Client: The target is an HmuY family protein from Sphingobacterium: MTKPYFKFSTGEVVKKPGDDNWDICFEHAQLKINGGTMGNPVRTGNAKAIIVHTAYQNIKDIPNLSDLKQDDGRTDFALGYRSGGKTWYYMDENNFYMPYPEKTMFIQTADQKGFVKLQILSFYRDMPNLKGETYESISTRAGFFTFRYQYIEKGQRFH

The starting minibinder is: MDDDIVTIPQGEDEETIELLRFVGKHDPNLLGDLDDLIFADDDEEADDKFDRILSNFPAGSPDARRLRRLYRRFRRRRRRRRR

The two are predicted to dock like this:
Amino acid sequence: MTKPYFKFSTGEVVKKPGDDNWDICFEHAQLKINGGTMGNPVRTGNAKAIIVHTAYQNIKDIPNLSDLKQDDGRTDFALGYRSGGKTWYYMDENNFYMPYPEKTMFIQTADQKGFVKLQILSFYRDMPNLKGETYESISTRAGFFTFRYQYIEKGQRFH
Amino acid sequence: MDDDIVTIPQGEDEETIELLRFVGKHDPNLLGDLDDLIFADDDEEADDKFDRILSNFPAGSPDARRLRRLYRRFRRRRRRRRR
Repeated sequence: MTKPYFKFSTGEVVKKPGDDNWDICFEHAQLKINGGTMGNPVRTGNAKAIIVHTAYQNIKDIPNLSDLKQDDGRTDFALGYRSGGKTWYYMDENNFYMPYPEKTMFIQTADQKGFVKLQILSFYRDMPNLKGETYESISTRAGFFTFRYQYIEKGQRFH
Repeated sequence: MDDDIVTIPQGEDEETIELLRFVGKHDPNLLGDLDDLIFADDDEEADDKFDRILSNFPAGSPDARRLRRLYRRFRRRRRRRRR
């Protein structure tokens, strides 16, 4: 498997992505949703998303759904694009990919049956203490996204 | 606990890791440019970003030749993934 696809309602990585059976996929540090007009991959579902500038634990209610975006252009990703405050991460002084603690990804799933709040916790396998590491020494652990999320169906609230 | 916590079971591919390690070992200040290279959507943009990184290595040096080989492997892997 060269690019992981994930479905929130099942909590599982999807081996054969298609239709609405995946919600999000990861390519390097880019978060891509299964919704919009972009290729690579072709989007075959109806997911929508937005970054909410609020800490994960403080999000109880669904945001205004008319504000949600899809992956609609090369630099127009619903969950942001590249560093510089546009997406989930910044590059720290040691060039580590660091999540913003007060950015939460809100996602309407590809099948439109549910909603997700999601926070990236680490870009590195097993959430290491990065003290003493260099970009080179940690590199084999890069790209192992650890995240927390809640999946709710329509009509429910986050906890 | 209400939250599901998940770690995706695969990270960066080997070709990307080799590039990151090589460039990072030689000059960590180039890693921003390398990130831009990895994010590039097409080959022309990727080649432009690569040329900027390569310009920081003495022309014809062993390190410049190694960097070119690592980049070619990265490019081939990326094309296969995106086809």

Consultant: All structures and binding outcomes here are computed rather than measured.

Client: The first trial makes R81S and R82Q in the binder's fourth helix. R81 only grazes the target, while R82 forms a salt bridge with target E27 and rests on N40. How should the variant rank against its parent, the starting design?

Consultant: Below it in predicted binding, so the parent stays. Both new side chains merely brush target N40. Losing the charge pair with E27 may be the cost, though the two mutations can't be separated.

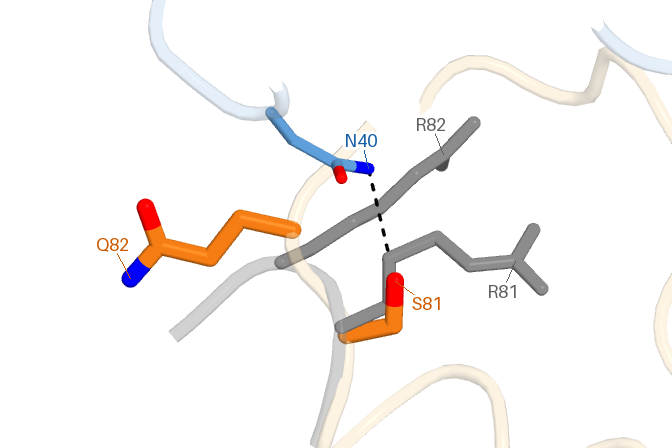
R81S and R82Q near target N40, with old side chains in gray, new ones in orange and target residues in blue. Here and below, any dashes link polar atoms that lie close in one sampled model; some don't hold up in repeat predictions, and the text doesn't count them.

Client: Next is R82K with E12V. The binder's loop residue E12 hydrogen-bonds to target H28, lies against H28 and A142, and pairs backbones with A142. Keep or toss?

Consultant: Toss; predicted binding worsens. V12 retains the packing and backbone bond, but its side chain cannot hydrogen-bond to H28. K82, though still positive, finds no lasting contact. Either loss could matter.

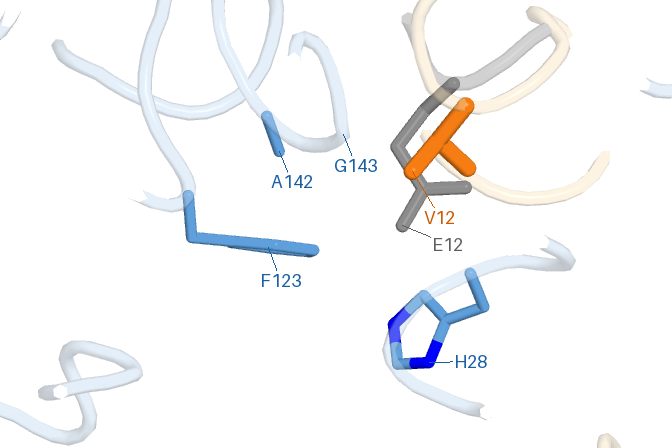
E12V beside target H28, F123 and A142.

Client: In the binder's first helix, L20 rests on target Y135, while R21 forms a salt bridge with E136 and a hydrogen bond with S139. What do L20I and R21Y do to engagement?

Consultant: Probably weaken it. I20 no longer packs against Y135, and Y21 only skims the target helix. That surface may suit leucine's shape and arginine's long, charged side chain better.

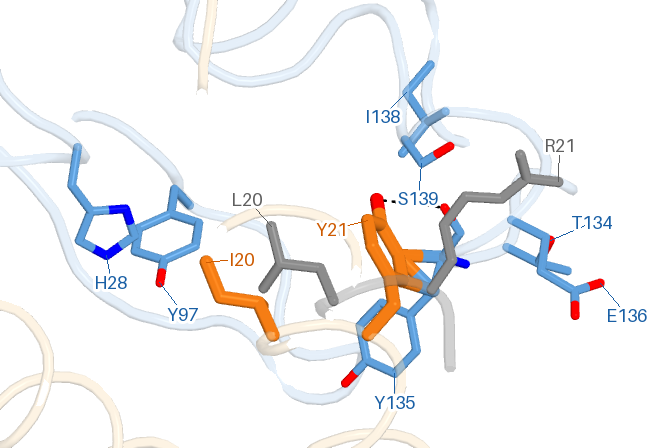
L20I and R21Y with target Y135, E136 and S139.

Client: Now G11Y and D36Y. The binder's G11 sits lightly against the target's A142–F144 loop, and D36, in its second helix, makes a backbone hydrogen bond to target R82. Does this variant outperform the parent?

Consultant: No, it is predicted to do far worse. No reliable pose emerges, so contacts can't explain it. Replacing flexible glycine with a bulky ring might disturb the loop, but D36Y could also be responsible.

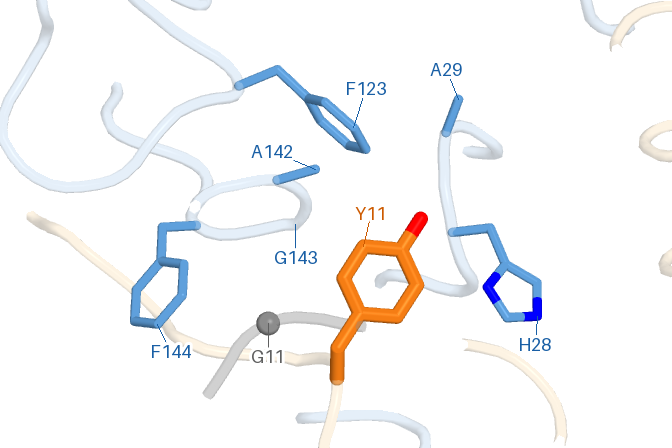
G11Y with target H28, A142, G143 and F144.

Client: The binder's loop residue D41 forms a salt bridge with target R74, and R81 makes only glancing contact. Do D41E and R81Q strengthen or weaken the complex?

Consultant: They strengthen it in the prediction, and this becomes the parent. E41 forms a salt bridge with target K32, hydrogen-bonds to N40 and nestles against M38, R74 and F77, despite the like charge of E27 nearby. Q81 has no steady contact, so glutamate's extra reach is the likelier explanation.

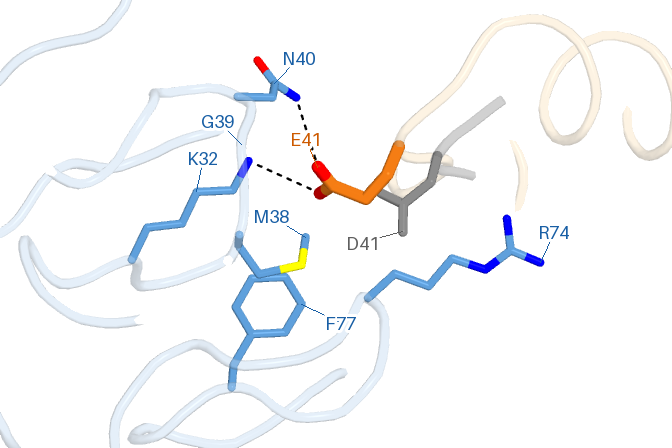
D41E among target K32, M38, N40, R74 and F77.

Client: How should L20H with Q81S rank? The binder's L20 leans on target Y135, and Q81 holds nothing consistently.

Consultant: Below the parent in predicted binding. H20 adds hydrogen bonds to Y135, and S81 grazes N40. However, the pose shifts and the binder's E12 loses its hold on target A142, which may outweigh the new bonds.

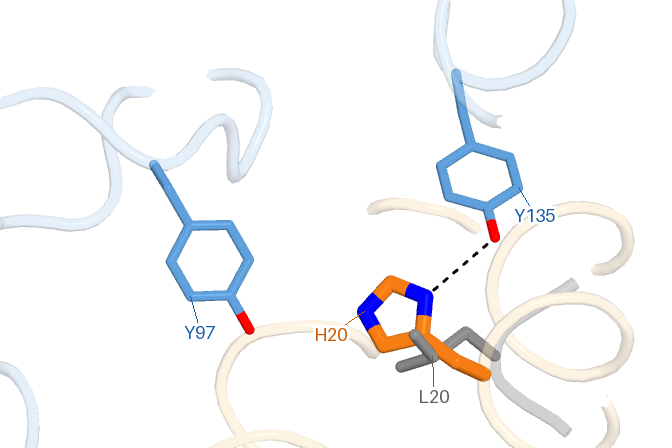
L20H near target Y97 and Y135.

Client: The binder's strand residue D4 packs against target Y149 and pairs with its backbone, while E12 holds H28 and A142. D4E with E12Q: keep or toss?

Consultant: Toss; predicted binding worsens greatly. E4 keeps the same contacts, but Q12 loses H28 and the backbone bond, only resting on A142. Glutamine is about glutamate's size, which suggests that the charge matters here.

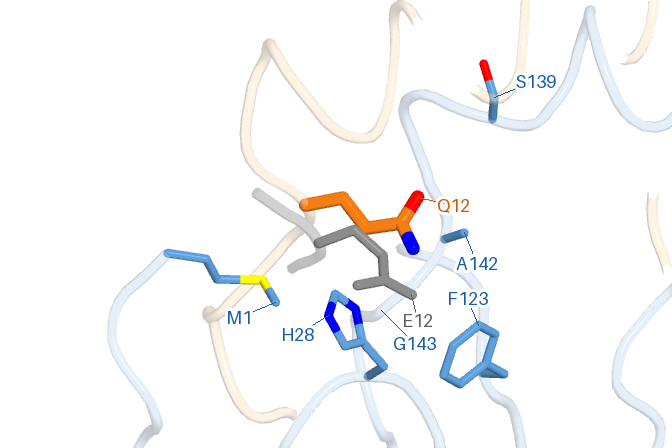
E12Q with target H28, F123 and A142.

Client: D35, in the binder's second helix, hydrogen-bonds to target H28 and Y97 and forms a salt bridge with target R82. E45, in the third, pairs with target R74. What do you expect from D35Y and E45R?

Consultant: Probably much weaker engagement. Y35 lies against target H28 and R82 without those polar bonds, and R45 puts a positive charge beside R74. Both remove an acid facing an arginine, so both plausibly hurt.

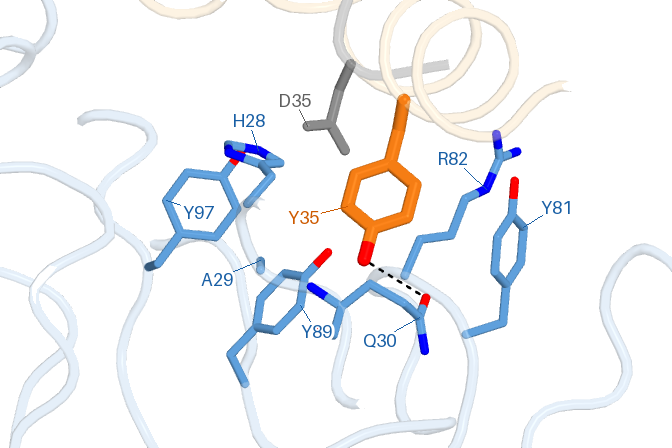
D35Y among target H28, R82, Y89 and Y97.

Client: In the binder's second helix, L31 touches target N95 and Y135, and D36 now forms a salt bridge with target R82. Is it fair to say L31G with D36N beats the parent?

Consultant: No, predicted performance is on par, and the parent stays. G31 and N36 hardly reach the target. Their old contacts may be dispensable, or offset by new packing elsewhere, such as binder V6 against target Y149.

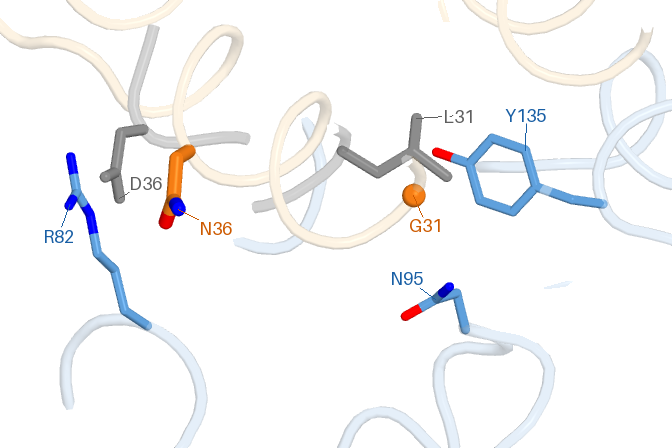
L31G and D36N near target R82, N95 and Y135.

Client: The binder's loop residue P9 brushes target V13 and F144, and E12 is bonded to H28 and A142. Do P9W and E12L strengthen or weaken the complex?

Consultant: They weaken it greatly in the model. W9 settles against F144, and L12 still touches H28 and A142 but makes neither hydrogen bond. Nonpolar contact seems a poor replacement for those bonds, though losing proline's rigidity could contribute.

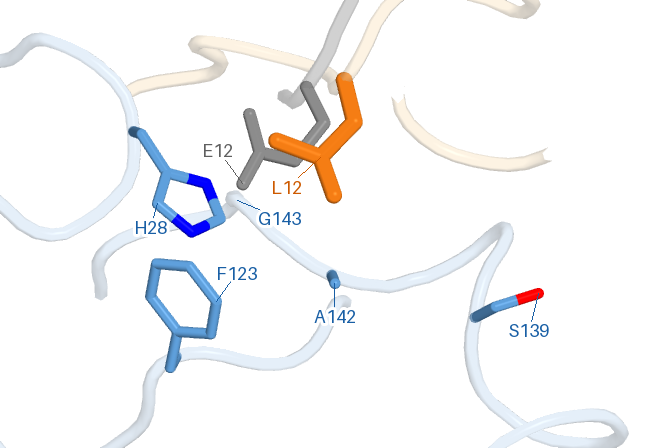
E12L beside target H28, F123 and A142.

Client: Near the binder's N-terminus, D3 hydrogen-bonds to target Y56 and Q150 and forms a salt bridge with R148. G24, in the first helix, has no lasting contact. Where does D3E with G24N rank?

Consultant: Above the parent in predicted binding, so both mutations carry forward. E3 gives up the hydrogen bonds but keeps the salt bridge and its packing on Y56. N24 hydrogen-bonds to target N95 and rests on Y135. Filling that vacant spot may help, but neither mutation is tested alone.

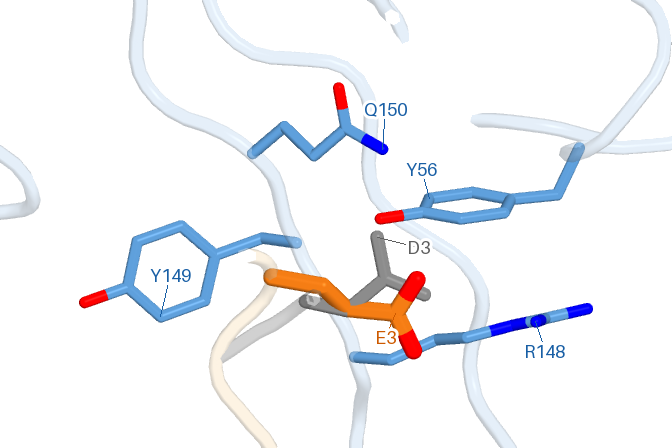
D3E with target Y56, R148 and Q150.

Client: The binder's D4 pairs with target Y149, and F39, in the second helix, lies against target A29, Q30, R82 and Y89. D4L with F39N: keep or toss?

Consultant: Keep; predicted binding improves, making this the parent. L4 preserves the backbone pairing and offers a nonpolar side chain to Y149's ring. N39 hydrogen-bonds to target Y89 and touches Y81, perhaps suiting this fairly polar patch. Either could explain the gain. Elsewhere, binder E3 bonds to Y56, while N24 loses its bond to N95.

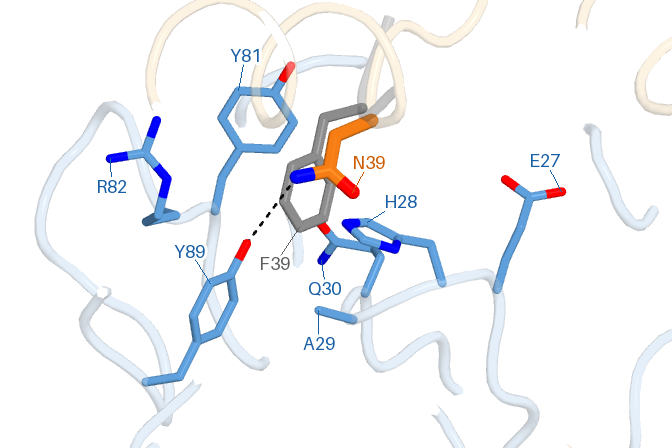
F39N among target Q30, Y81, R82 and Y89.

Client: The binder's E45 forms a salt bridge with target R74, and R77, in the fourth helix, hydrogen-bonds to the backbone of target M1. What follows from E45D and R77K?

Consultant: Probably no change in engagement, so the parent stays. The shorter D45 scarcely reaches R74, and K77 lets go of M1. Both contacts appear to be of secondary importance.

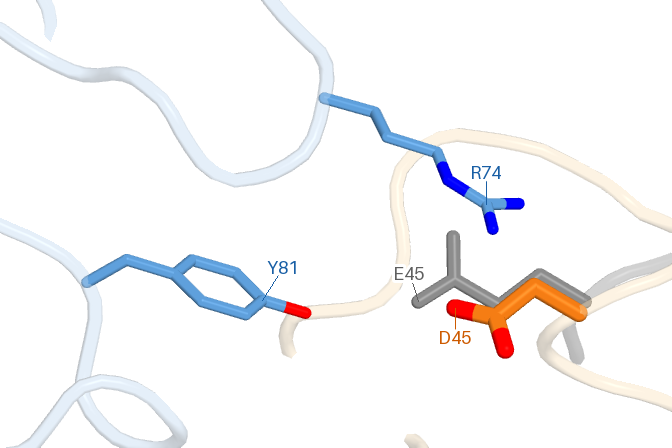
E45D near target R74 and Y81.

Client: Next are L4D and Q10M. The binder's L4 sits on target Y149, while loop residue Q10 touches M1 and P4 and hydrogen-bonds to T2's backbone. Does this outperform the parent?

Consultant: No, it is predicted to underperform by a wide margin. D4 keeps the Y149 contacts, and M10 spreads across target M1 to P4 without the hydrogen bond. Binder E3 also loses its bond to Y56. The lost bonds or the return of charge beside Y149 could be responsible.

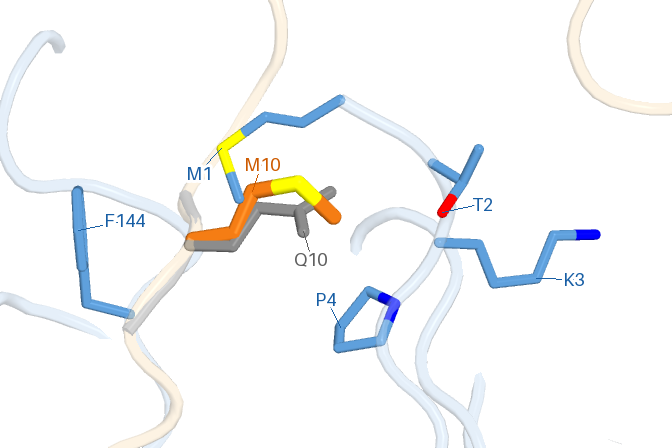
Q10M along target M1, T2, K3 and P4.

Client: With binder E12 holding target H28 and A142, and E45 paired with R74, do E12A and E45D strengthen or weaken the complex?

Consultant: They are predicted to weaken it severely. A12 keeps the backbone bond to A142 but loses H28, while D45 manages the salt bridge this time. Since E45D was tolerated alongside R77K, the missing glutamate at 12 is the likelier cause.

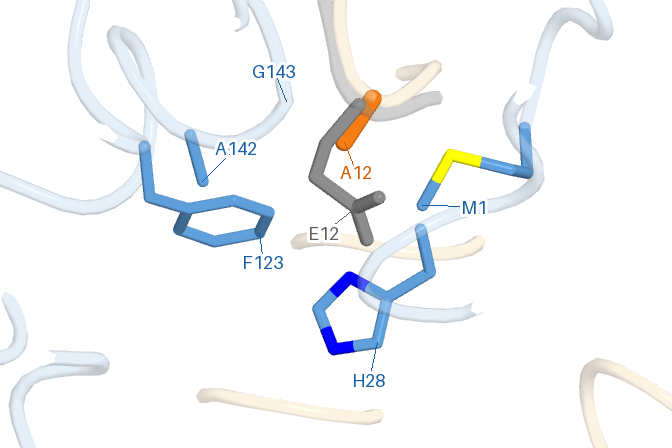
E12A with target H28, F123 and A142.

Client: How should G11H with E45N rank? The binder's G11 skims the target's A142–F144 loop, and E45 pairs with R74.

Consultant: Below the parent in predicted binding. H11 gains contact with target M1 and F144, but binder T7 loses F144, and neutral N45 barely meets R74. Crowding in the loop or the lost charge might account for it.

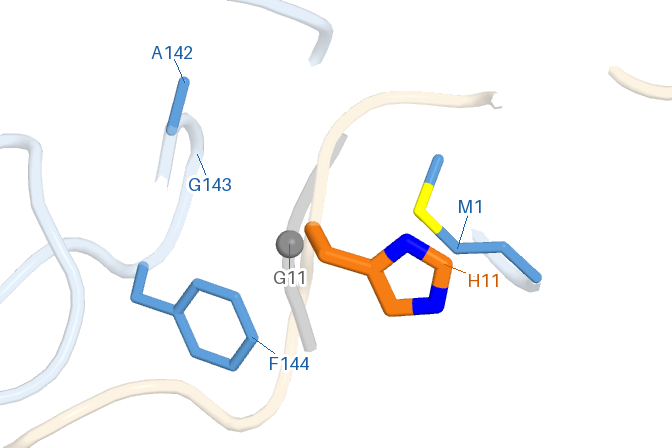
G11H beside target M1, G143 and F144.

Client: The binder's N-terminal residue D2 grazes target Y149, and E41 contacts K32, M38, N40, R74 and F77. D2N with E41S: keep or toss?

Consultant: Toss; predicted binding worsens. N2 remains at the fringe, while S41 touches only R74. Serine probably lacks the length and charge for this site, consistent with the earlier gain when E41 arrived.

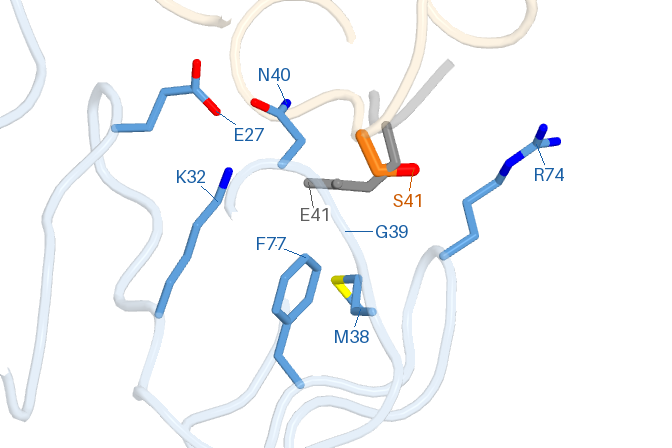
E41S among target K32, M38, N40, R74 and F77.

Client: Which design comes out best overall?

Consultant: The one carrying D3E, D4L, G24N, F39N, D41E and R81Q. It is predicted to bind far better than the start, with a confidently modelled interface.

Its sequence is: MDELIVTIPQGEDEETIELLRFVNKHDPNLLGDLDDLINAEDDEEADDKFDRILSNFPAGSPDARRLRRLYRRFRRRRRRQRR

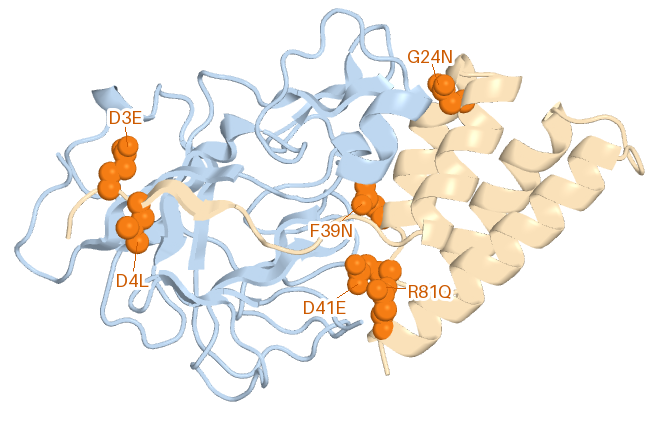
The final complex, with the target in pale blue, the binder in pale orange and side chains that differ from the start as orange spheres.

Client: What does this target want from a binder?

Consultant: The predictions favor backbone pairing from binder positions 4, 6 and 8 to target Y149, F147 and F145, with nonpolar side chains there and an acid at 3 facing R148. They favor glutamate at 12 against target H28 and A142, since every variant replacing it fares worse. They also favor aspartate at 35 among target H28, R82, Y89 and Y97, and glutamate at 41 reaching K32.

Around that core, the best model has L20, R21 and N24 along the target's Y135–S139 helix, N39 bonded to target Y89, an acid at 45 facing R74, and the binder's R82 paired with target E27. Positions 31, 36 and 77 appear more forgiving.

The predictions argue against bulky rings at 11, a positive charge facing R74, and trading the central hydrogen bonds and salt bridges for packing alone. Because the mutations come in pairs, each single-position preference remains an inference.